Biochemist: The target is a UspA domain-containing protein from Comamonas, and the binder is a 74-residue minibinder.

Target sequence: MYTHIMIAVDGSSESLQAVREALKLIARGLRTEIALVNVQEPASLLELATRDADAIAAAAVQAGENLMSEAAALLDAEGVGYSMEVVLGEPGSMLLEMAEDLNADMVIMGARGMGALKSAIVGSVSKTVITHCRRPVLVVRSPEEEDLAEAEAAEDAA

Starting binder: MPEPEFSIRAEITVRLKLGEDRVAVSAPFEVAGPEPGDPEMLARVEEKRREAGRSAFTEAIRLLREERRRRRRR

Co-folded model of the target and the binder:
Amino acid sequence: MYTHIMIAVDGSSESLQAVREALKLIARGLRTEIALVNVQEPASLLELATRDADAIAAAAVQAGENLMSEAAALLDAEGVGYSMEVVLGEPGSMLLEMAEDLNADMVIMGARGMGALKSAIVGSVSKTVITHCRRPVLVVRSPEEEDLAEAEAAEDAA
Amino acid sequence: MPEPEFSIRAEITVRLKLGEDRVAVSAPFEVAGPEPGDPEMLARVEEKRREAGRSAFTEAIRLLREERRRRRRR
Repeated sequence: MYTHIMIAVDGSSESLQAVREALKLIARGLRTEIALVNVQEPASLLELATRDADAIAAAAVQAGENLMSEAAALLDAEGVGYSMEVVLGEPGSMLLEMAEDLNADMVIMGARGMGALKSAIVGSVSKTVITHCRRPVLVVRSPEEEDLAEAEAAEDAA
Repeated sequence: MPEPEFSIRAEITVRLKLGEDRVAVSAPFEVAGPEPGDPEMLARVEEKRREAGRSAFTEAIRLLREERRRRRRR
């Protein structure tokens, strides 16, 4: 059986755990292609229309490659091939568009990303994908991140 | 592991979606080696990944500039 799994990676520990969960599925016999997707948010990249567009875009691509390098290394170590997509645009809409363009059978992502509020259980990008994606979405929570979120929630409930 | 060689195949795509501008450039690469996890093979994979990323990005920016110039001329 062939599958194509898209994994959203933004450098957060939960996004790296999403890659590890995909590797666990593969180790248990799932045969799949992997697409790693990083979306660089345009707030700093709206300046691509400026005279410094090359330098700003180069920094964004370098940042995307750096953020995905650890995820790619996990796959490399297991001999798993992959595609790696660095996308400049709005994260939620781009992940939805990429899931359709890649014809993903499943999207795997962390519950929270680098920009999520510390008290949030699910980040805004993950919420957008869960709400609007037409494909199955596997949301991954880190034990360490989950424990911290629970502790913060308990403090806030006071 | 008894296979004569093992390879990692990957592809880097840089996509620019900025208003009306849509450009995507892909750069595939493949690295062969004796086994997964081999340190020299992993180093070559990282090097190839960075080269592919730079190549795809450079071409994507070039195409974006050409598209913007063409649109300005109507």

Where do they meet?

Structural biologist: The binder's first strand pairs with the target strand running from Y82 to L88, while its helix lies against target helical residues including V61 and D76. All structures and binding changes here are computed, not measured.

Biochemist: How does the binder mutation P36->Y alter the interaction?

Structural biologist: The predicted strength is essentially unaltered. In this loop, proline touches target E78 and G79, while tyrosine keeps only G79. The binder helix gains contacts with target E65 and L88 to no net benefit, so the starting design remains our baseline.

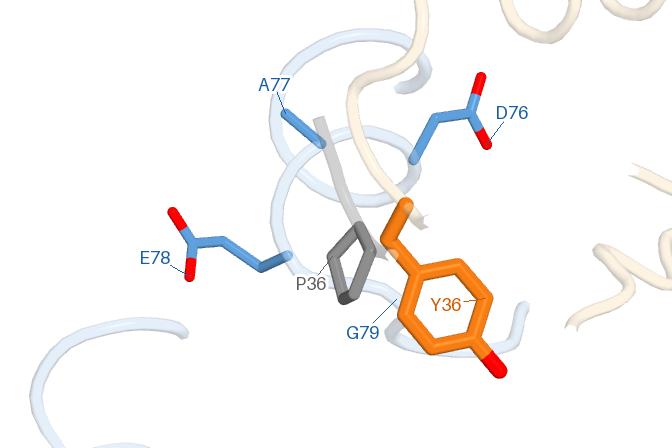
P36->Y near target E78 and G79, with the old side chain gray, the new one orange and target residues blue. Throughout, dashed lines are the polar contacts of just the one model drawn; the description keeps to bonds found in a majority of the models.

Biochemist: Does A10->R give the target a stronger partner?

Structural biologist: No, an equivalent one in the model. Arginine on the first strand still packs against target Y82 and adds a salt bridge to D76. However, binder R9 and E11 lose their backbone hydrogen bonds to Y82, which may cancel the gain.

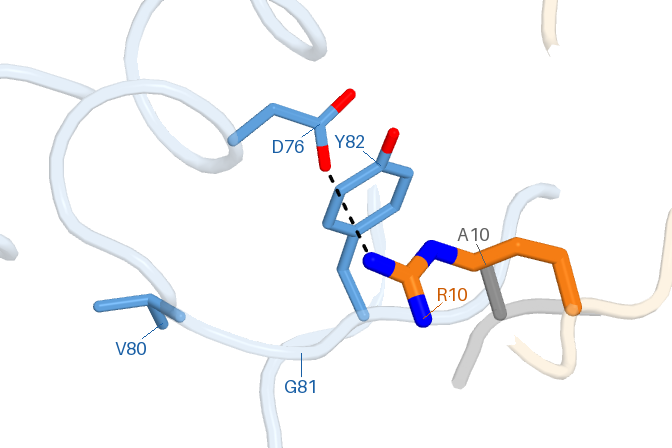
A10->R beside target D76 and Y82.

Biochemist: Could L42->N weaken the interaction?

Structural biologist: Unlikely; it is predicted to stay similar. The helix leucine rests on target D76, whereas asparagine only grazes D76 and A77, so that packing seems dispensable.

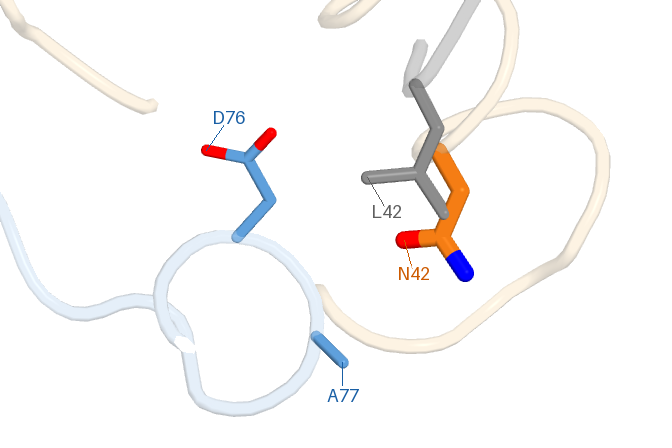
L42->N beside target D76 and A77.

Biochemist: In the model, does I8->L tighten or loosen the complex?

Structural biologist: It tightens it, and becomes the baseline. On the first strand, leucine keeps isoleucine's contact with target D76 and also reaches G79. Branching farther from the backbone probably fits this helix-to-loop corner better.

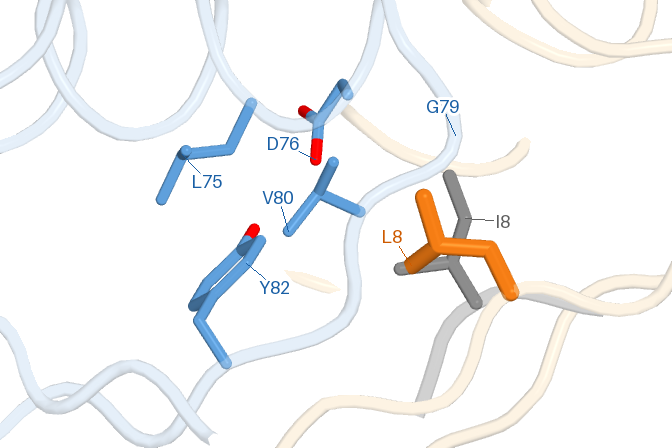
I8->L beside target D76 and G79.

Biochemist: What does V25->A do to the interaction?

Structural biologist: It enhances predicted binding, so it joins the baseline. Neither residue at this second-strand position touches the target consistently, and the contacts leave the gain unexplained.

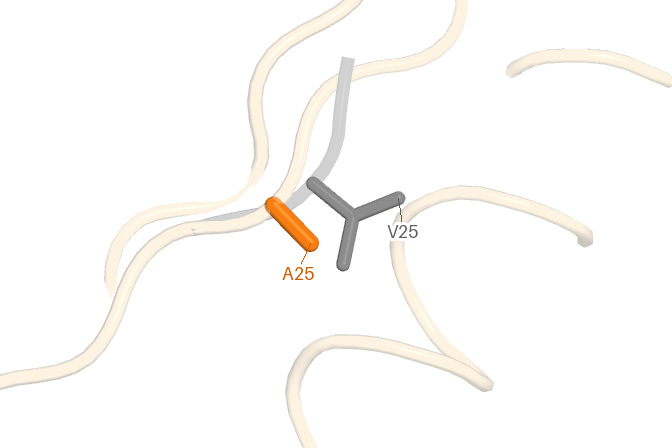
V25->A, with no target residue close enough to draw.

Biochemist: Does G37->K make a stronger partner?

Structural biologist: No, a weaker one by prediction, and glycine stays. The loop glycine only brushes target D76 and A77, while lysine packs on A77 and forms a salt bridge with E78. Perhaps the loop needs glycine's backbone freedom more than an ion pair.

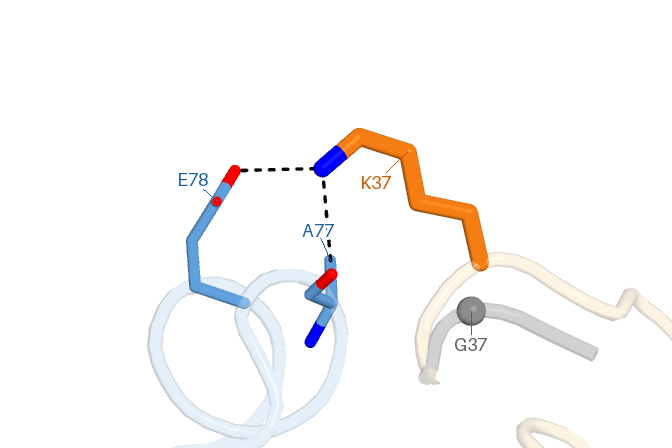
G37->K beside target A77 and E78.

Biochemist: Could L8->F weaken binding?

Structural biologist: Yes, it is expected to weaken it greatly. The ring adds target G81 and Y82 to leucine's contacts, but binder F6 loses target G79, and binder R9 loses its backbone bond to Y82. The bulk plausibly pries open this end of the paired strands.

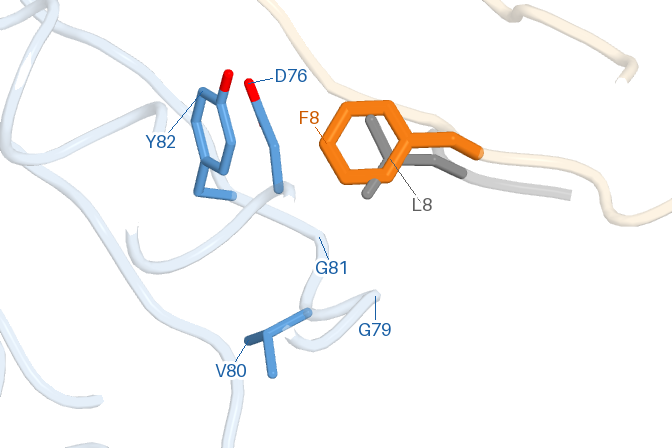
L8->F among target D76, G79, G81 and Y82.

Biochemist: Does E11->L + R15->K + L18->F tighten or loosen the modelled complex?

Structural biologist: It loosens it greatly. All three lie on the first strand. L11 keeps its backbone bonds and adds packing on target S83, K15 preserves arginine's contacts, including the salt bridge to target E85, and F18 retains target L48 and L88 but loses L45. No single mutation can be blamed.

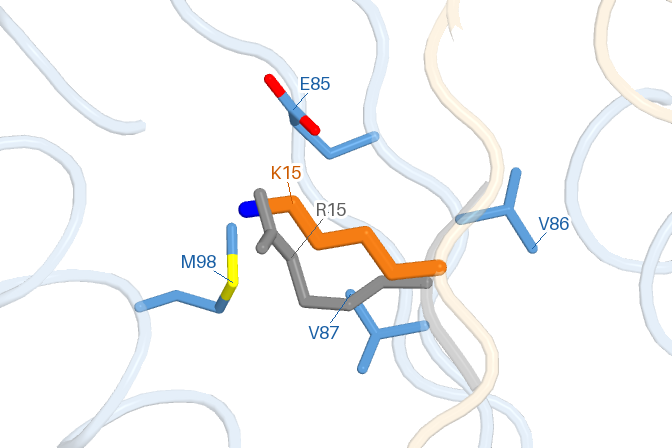
R15->K beside target E85, V87 and M98.

Biochemist: How does F6->Y alter the interaction?

Structural biologist: The predicted interaction is diminished. Phenylalanine, early in the first strand, packs against target G79, while tyrosine has no lasting contact. The added hydroxyl may disfavor that placement, though the cause is uncertain.

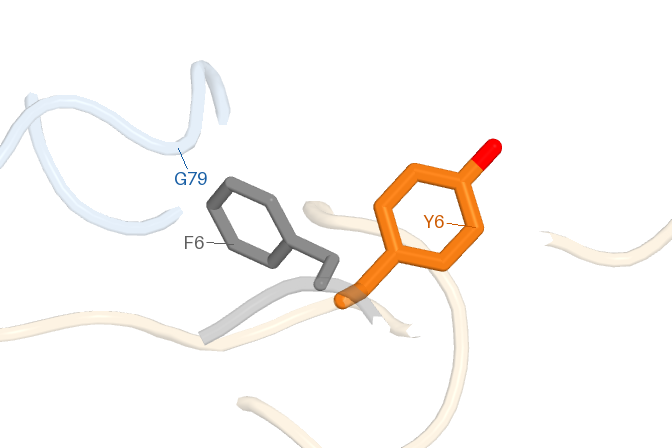
F6->Y near target G79.

Biochemist: Is the R49->L variant a stronger partner?

Structural biologist: No, it is predicted to be far weaker, and has no reliable binding arrangement. From the helix, arginine packs on target A72 and M84, forms a salt bridge with D76 and hydrogen-bonds to Y82. Leucine can make neither polar link, so it probably removes an anchor.

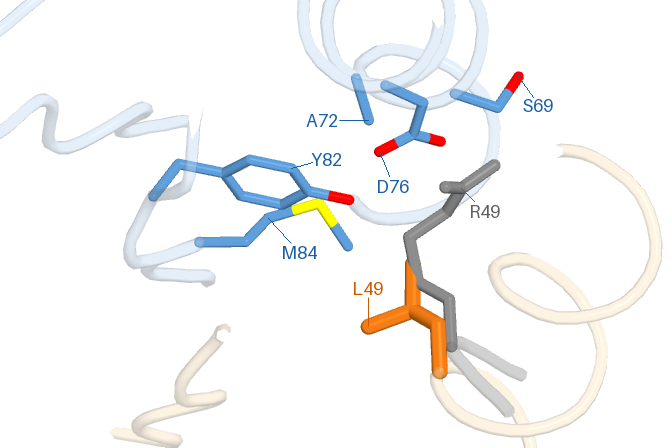
R49->L, laid onto the earlier design's pose, near target A72, D76, Y82 and M84.

Biochemist: Could L8->M + V14->L + R15->T weaken the interaction?

Structural biologist: Yes, the model suggests so. Along the first strand, M8 trades target D76 and G79 for G81 and Y82, and L14 adds target V86 to its V61 contact. T15 keeps the backbone bonds but loses target E85 and M98. Their separate effects are unresolved.

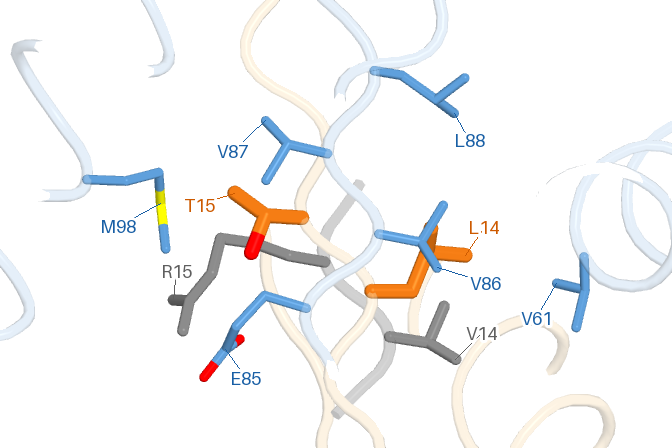
R15->T + V14->L near target V61, E85, V86 and M98.

Biochemist: Does A10->M tighten or loosen the predicted complex?

Structural biologist: It loosens it considerably. Methionine still touches target Y82, but binder R9 loses its backbone bond there, and binder R49 loses target A72. A long side chain seems to disturb the pairing, here without arginine's compensating salt bridge.

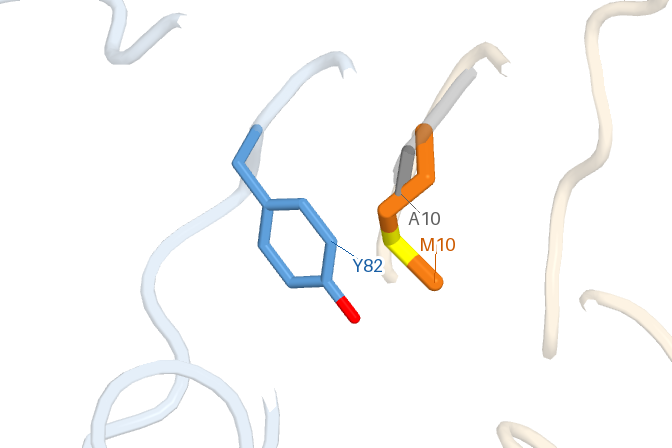
A10->M beside target Y82.

Biochemist: What is the effect of A10->F?

Structural biologist: Predicted binding is greatly diminished, and the model cannot place the binder with confidence. The new contacts are therefore unknown, but a rigid ring may not fit where alanine meets target Y82.

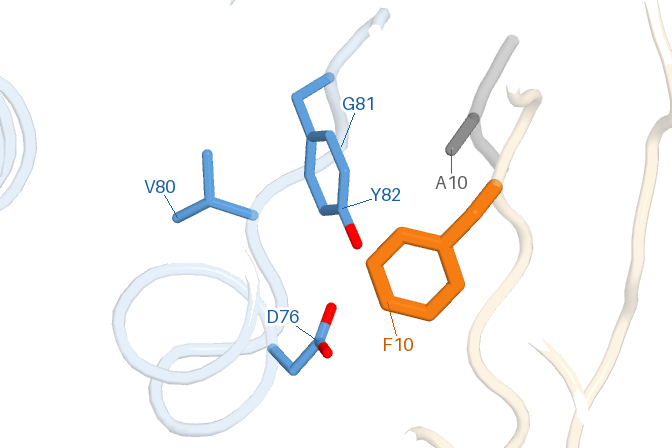
A10->F near target D76 and Y82.

Biochemist: Does L8->I give a stronger partner than the baseline?

Structural biologist: No, a weaker one in the model, so leucine stays. Both touch target D76 and G79 in this comparison, which suggests that side-chain shape matters more than which neighbors are reached.

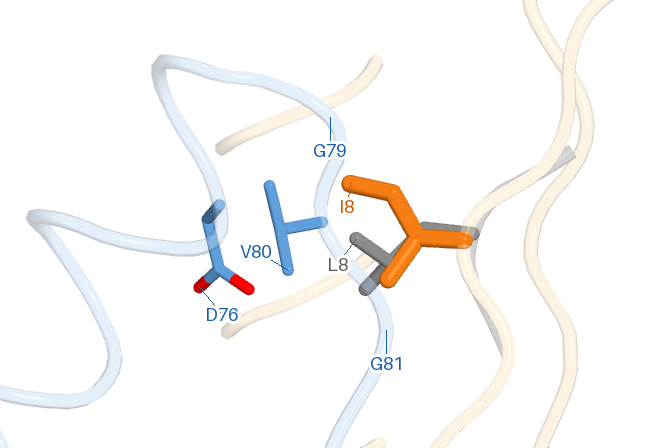
L8->I beside target D76 and G79.

Biochemist: Could R15->E weaken binding?

Structural biologist: Yes, it is predicted to weaken it sharply. The backbone bonds to target V86 and L88 survive, but the E85 salt bridge and M98 packing go, and binder L18 loses target L48. Placing a negative charge beside E85 probably causes repulsion.

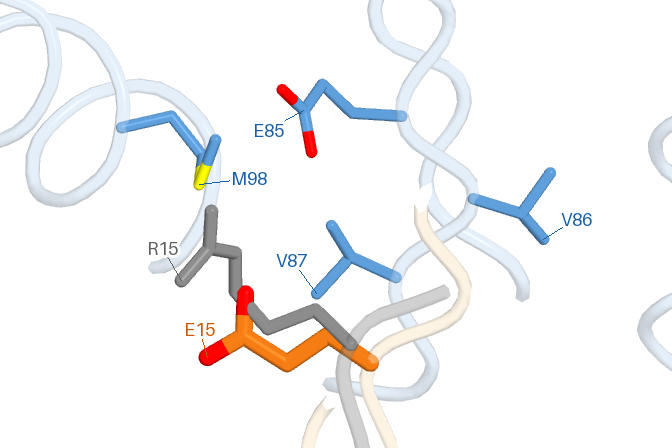
R15->E beside target E85 and M98.

Biochemist: In the model, does R15->A + L16->V + F57->S tighten or loosen the complex?

Structural biologist: It tightens it, and all three enter the baseline. On the strand, A15 gives up target E85 and M98 but keeps its backbone bonds, and V16 packs on target L88 as leucine does. On the helix, S57 swaps phenylalanine's packing on target A57, A58 and V61 for a hydrogen bond to target E65. Elsewhere the binder gains contacts with target A58, A77 and V87, while its F6 leaves G79. Smaller side chains may let it settle better, but the credit cannot be divided here.

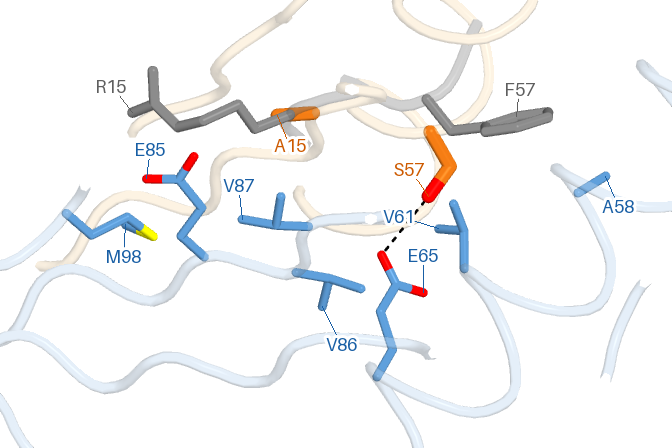
R15->A + F57->S near target V61, E65, E85 and M98.

Biochemist: How does I61->L alter the interaction?

Structural biologist: It leaves the predicted strength about the same, and isoleucine stays. Either helix residue covers target A57 and A58, so this small hydrophobic patch appears to accept both shapes.

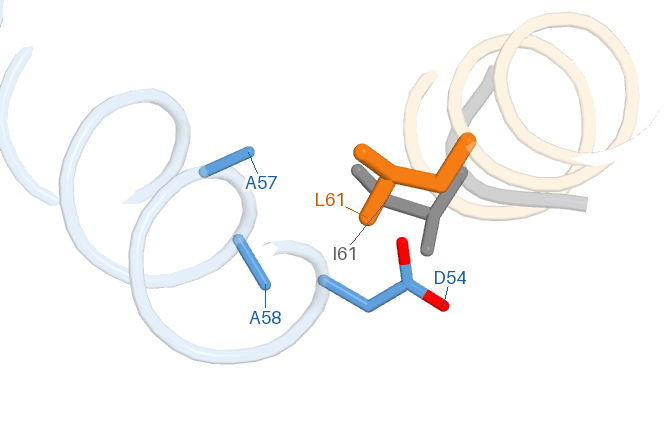
I61->L beside target A57 and A58.

Biochemist: Does E5->Q + A15->R + G53->A make a stronger partner?

Structural biologist: No, a computationally equivalent one. Loop position 5 has no stable target contact either way, R15 regains target E85 and M98, and A53 in the helix skims target V61 as well as E65. Binder R49 gains a salt bridge to target E65, while binder V16 loses target L88. The baseline stands.

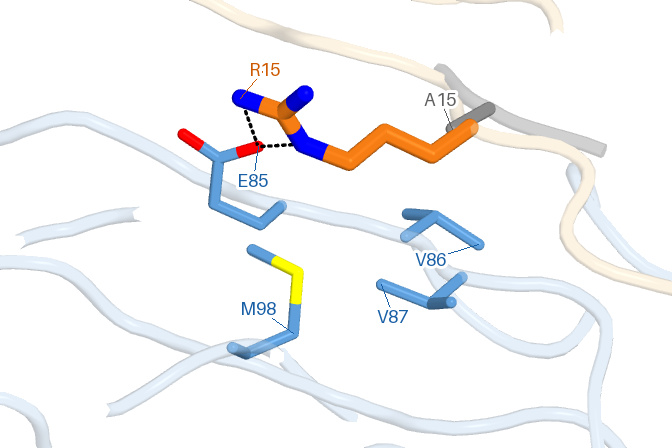
A15->R beside target E85 and M98.

Biochemist: Could A15->R alone weaken the interaction?

Structural biologist: Unlikely; predicted binding stays similar, and alanine is kept. The salt bridge to target E85 and packing on M98 return, while binder P36 and L42 lose target E78 and A77, respectively. That bridge seems optional, which points to L16->V, F57->S or both as the source of the earlier gain.

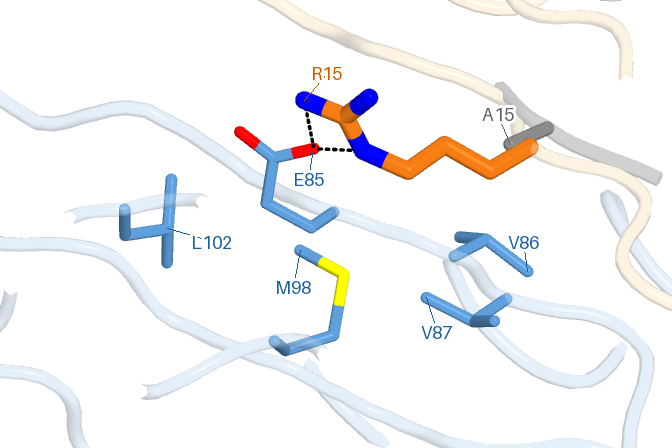
A15->R near target E85, V87 and M98.

Biochemist: Which design is best overall?

Structural biologist: The one carrying I8->L + V25->A + R15->A + L16->V + F57->S. It is predicted to bind far better than the start, with a confidently modelled interface.

Final binder: MPEPEFSLRAEITVAVKLGEDRVAASAPFEVAGPEPGDPEMLARVEEKRREAGRSASTEAIRLLREERRRRRRR

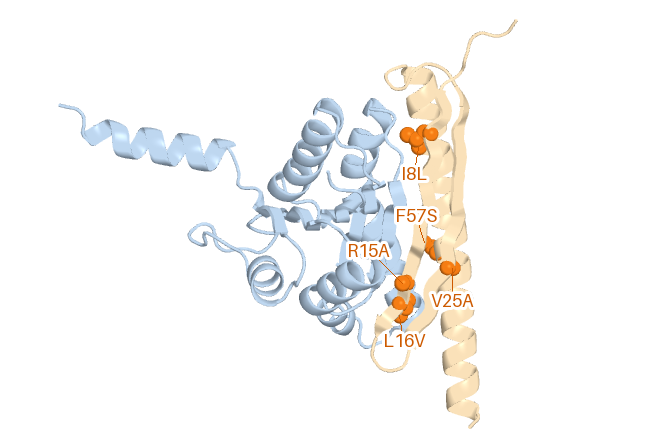
The final complex, with the target pale blue, the binder pale orange and side chains that differ from the start as orange spheres.

Biochemist: What does this target want from a binder?

Structural biologist: The predictions favor an undisturbed strand pairing, with binder residues 9, 11, 13, 15 and 17 bonding to the backbone of target Y82, M84, V86 and L88. Beside it, they favor leucine at binder position 8 and alanine at 10, where arginine is tolerated. Position 15 accepts alanine or arginine.

On the binder helix, R49 appears essential for linking target D76 and Y82, and either isoleucine or leucine serves at 61. Binder K17 and R22 form salt bridges with target E97, and binder R65 with target D54, though no variant tests them. Alanine is favored at 25, and valine at 16 with serine at 57 as a combination.

The predictions argue against phenylalanine at 8 or 10, methionine at 10, glutamate at 15, tyrosine at 6, lysine at 37 and leucine at 49. Extra contacts bring no predicted gain here when they come at the expense of the strand pairing.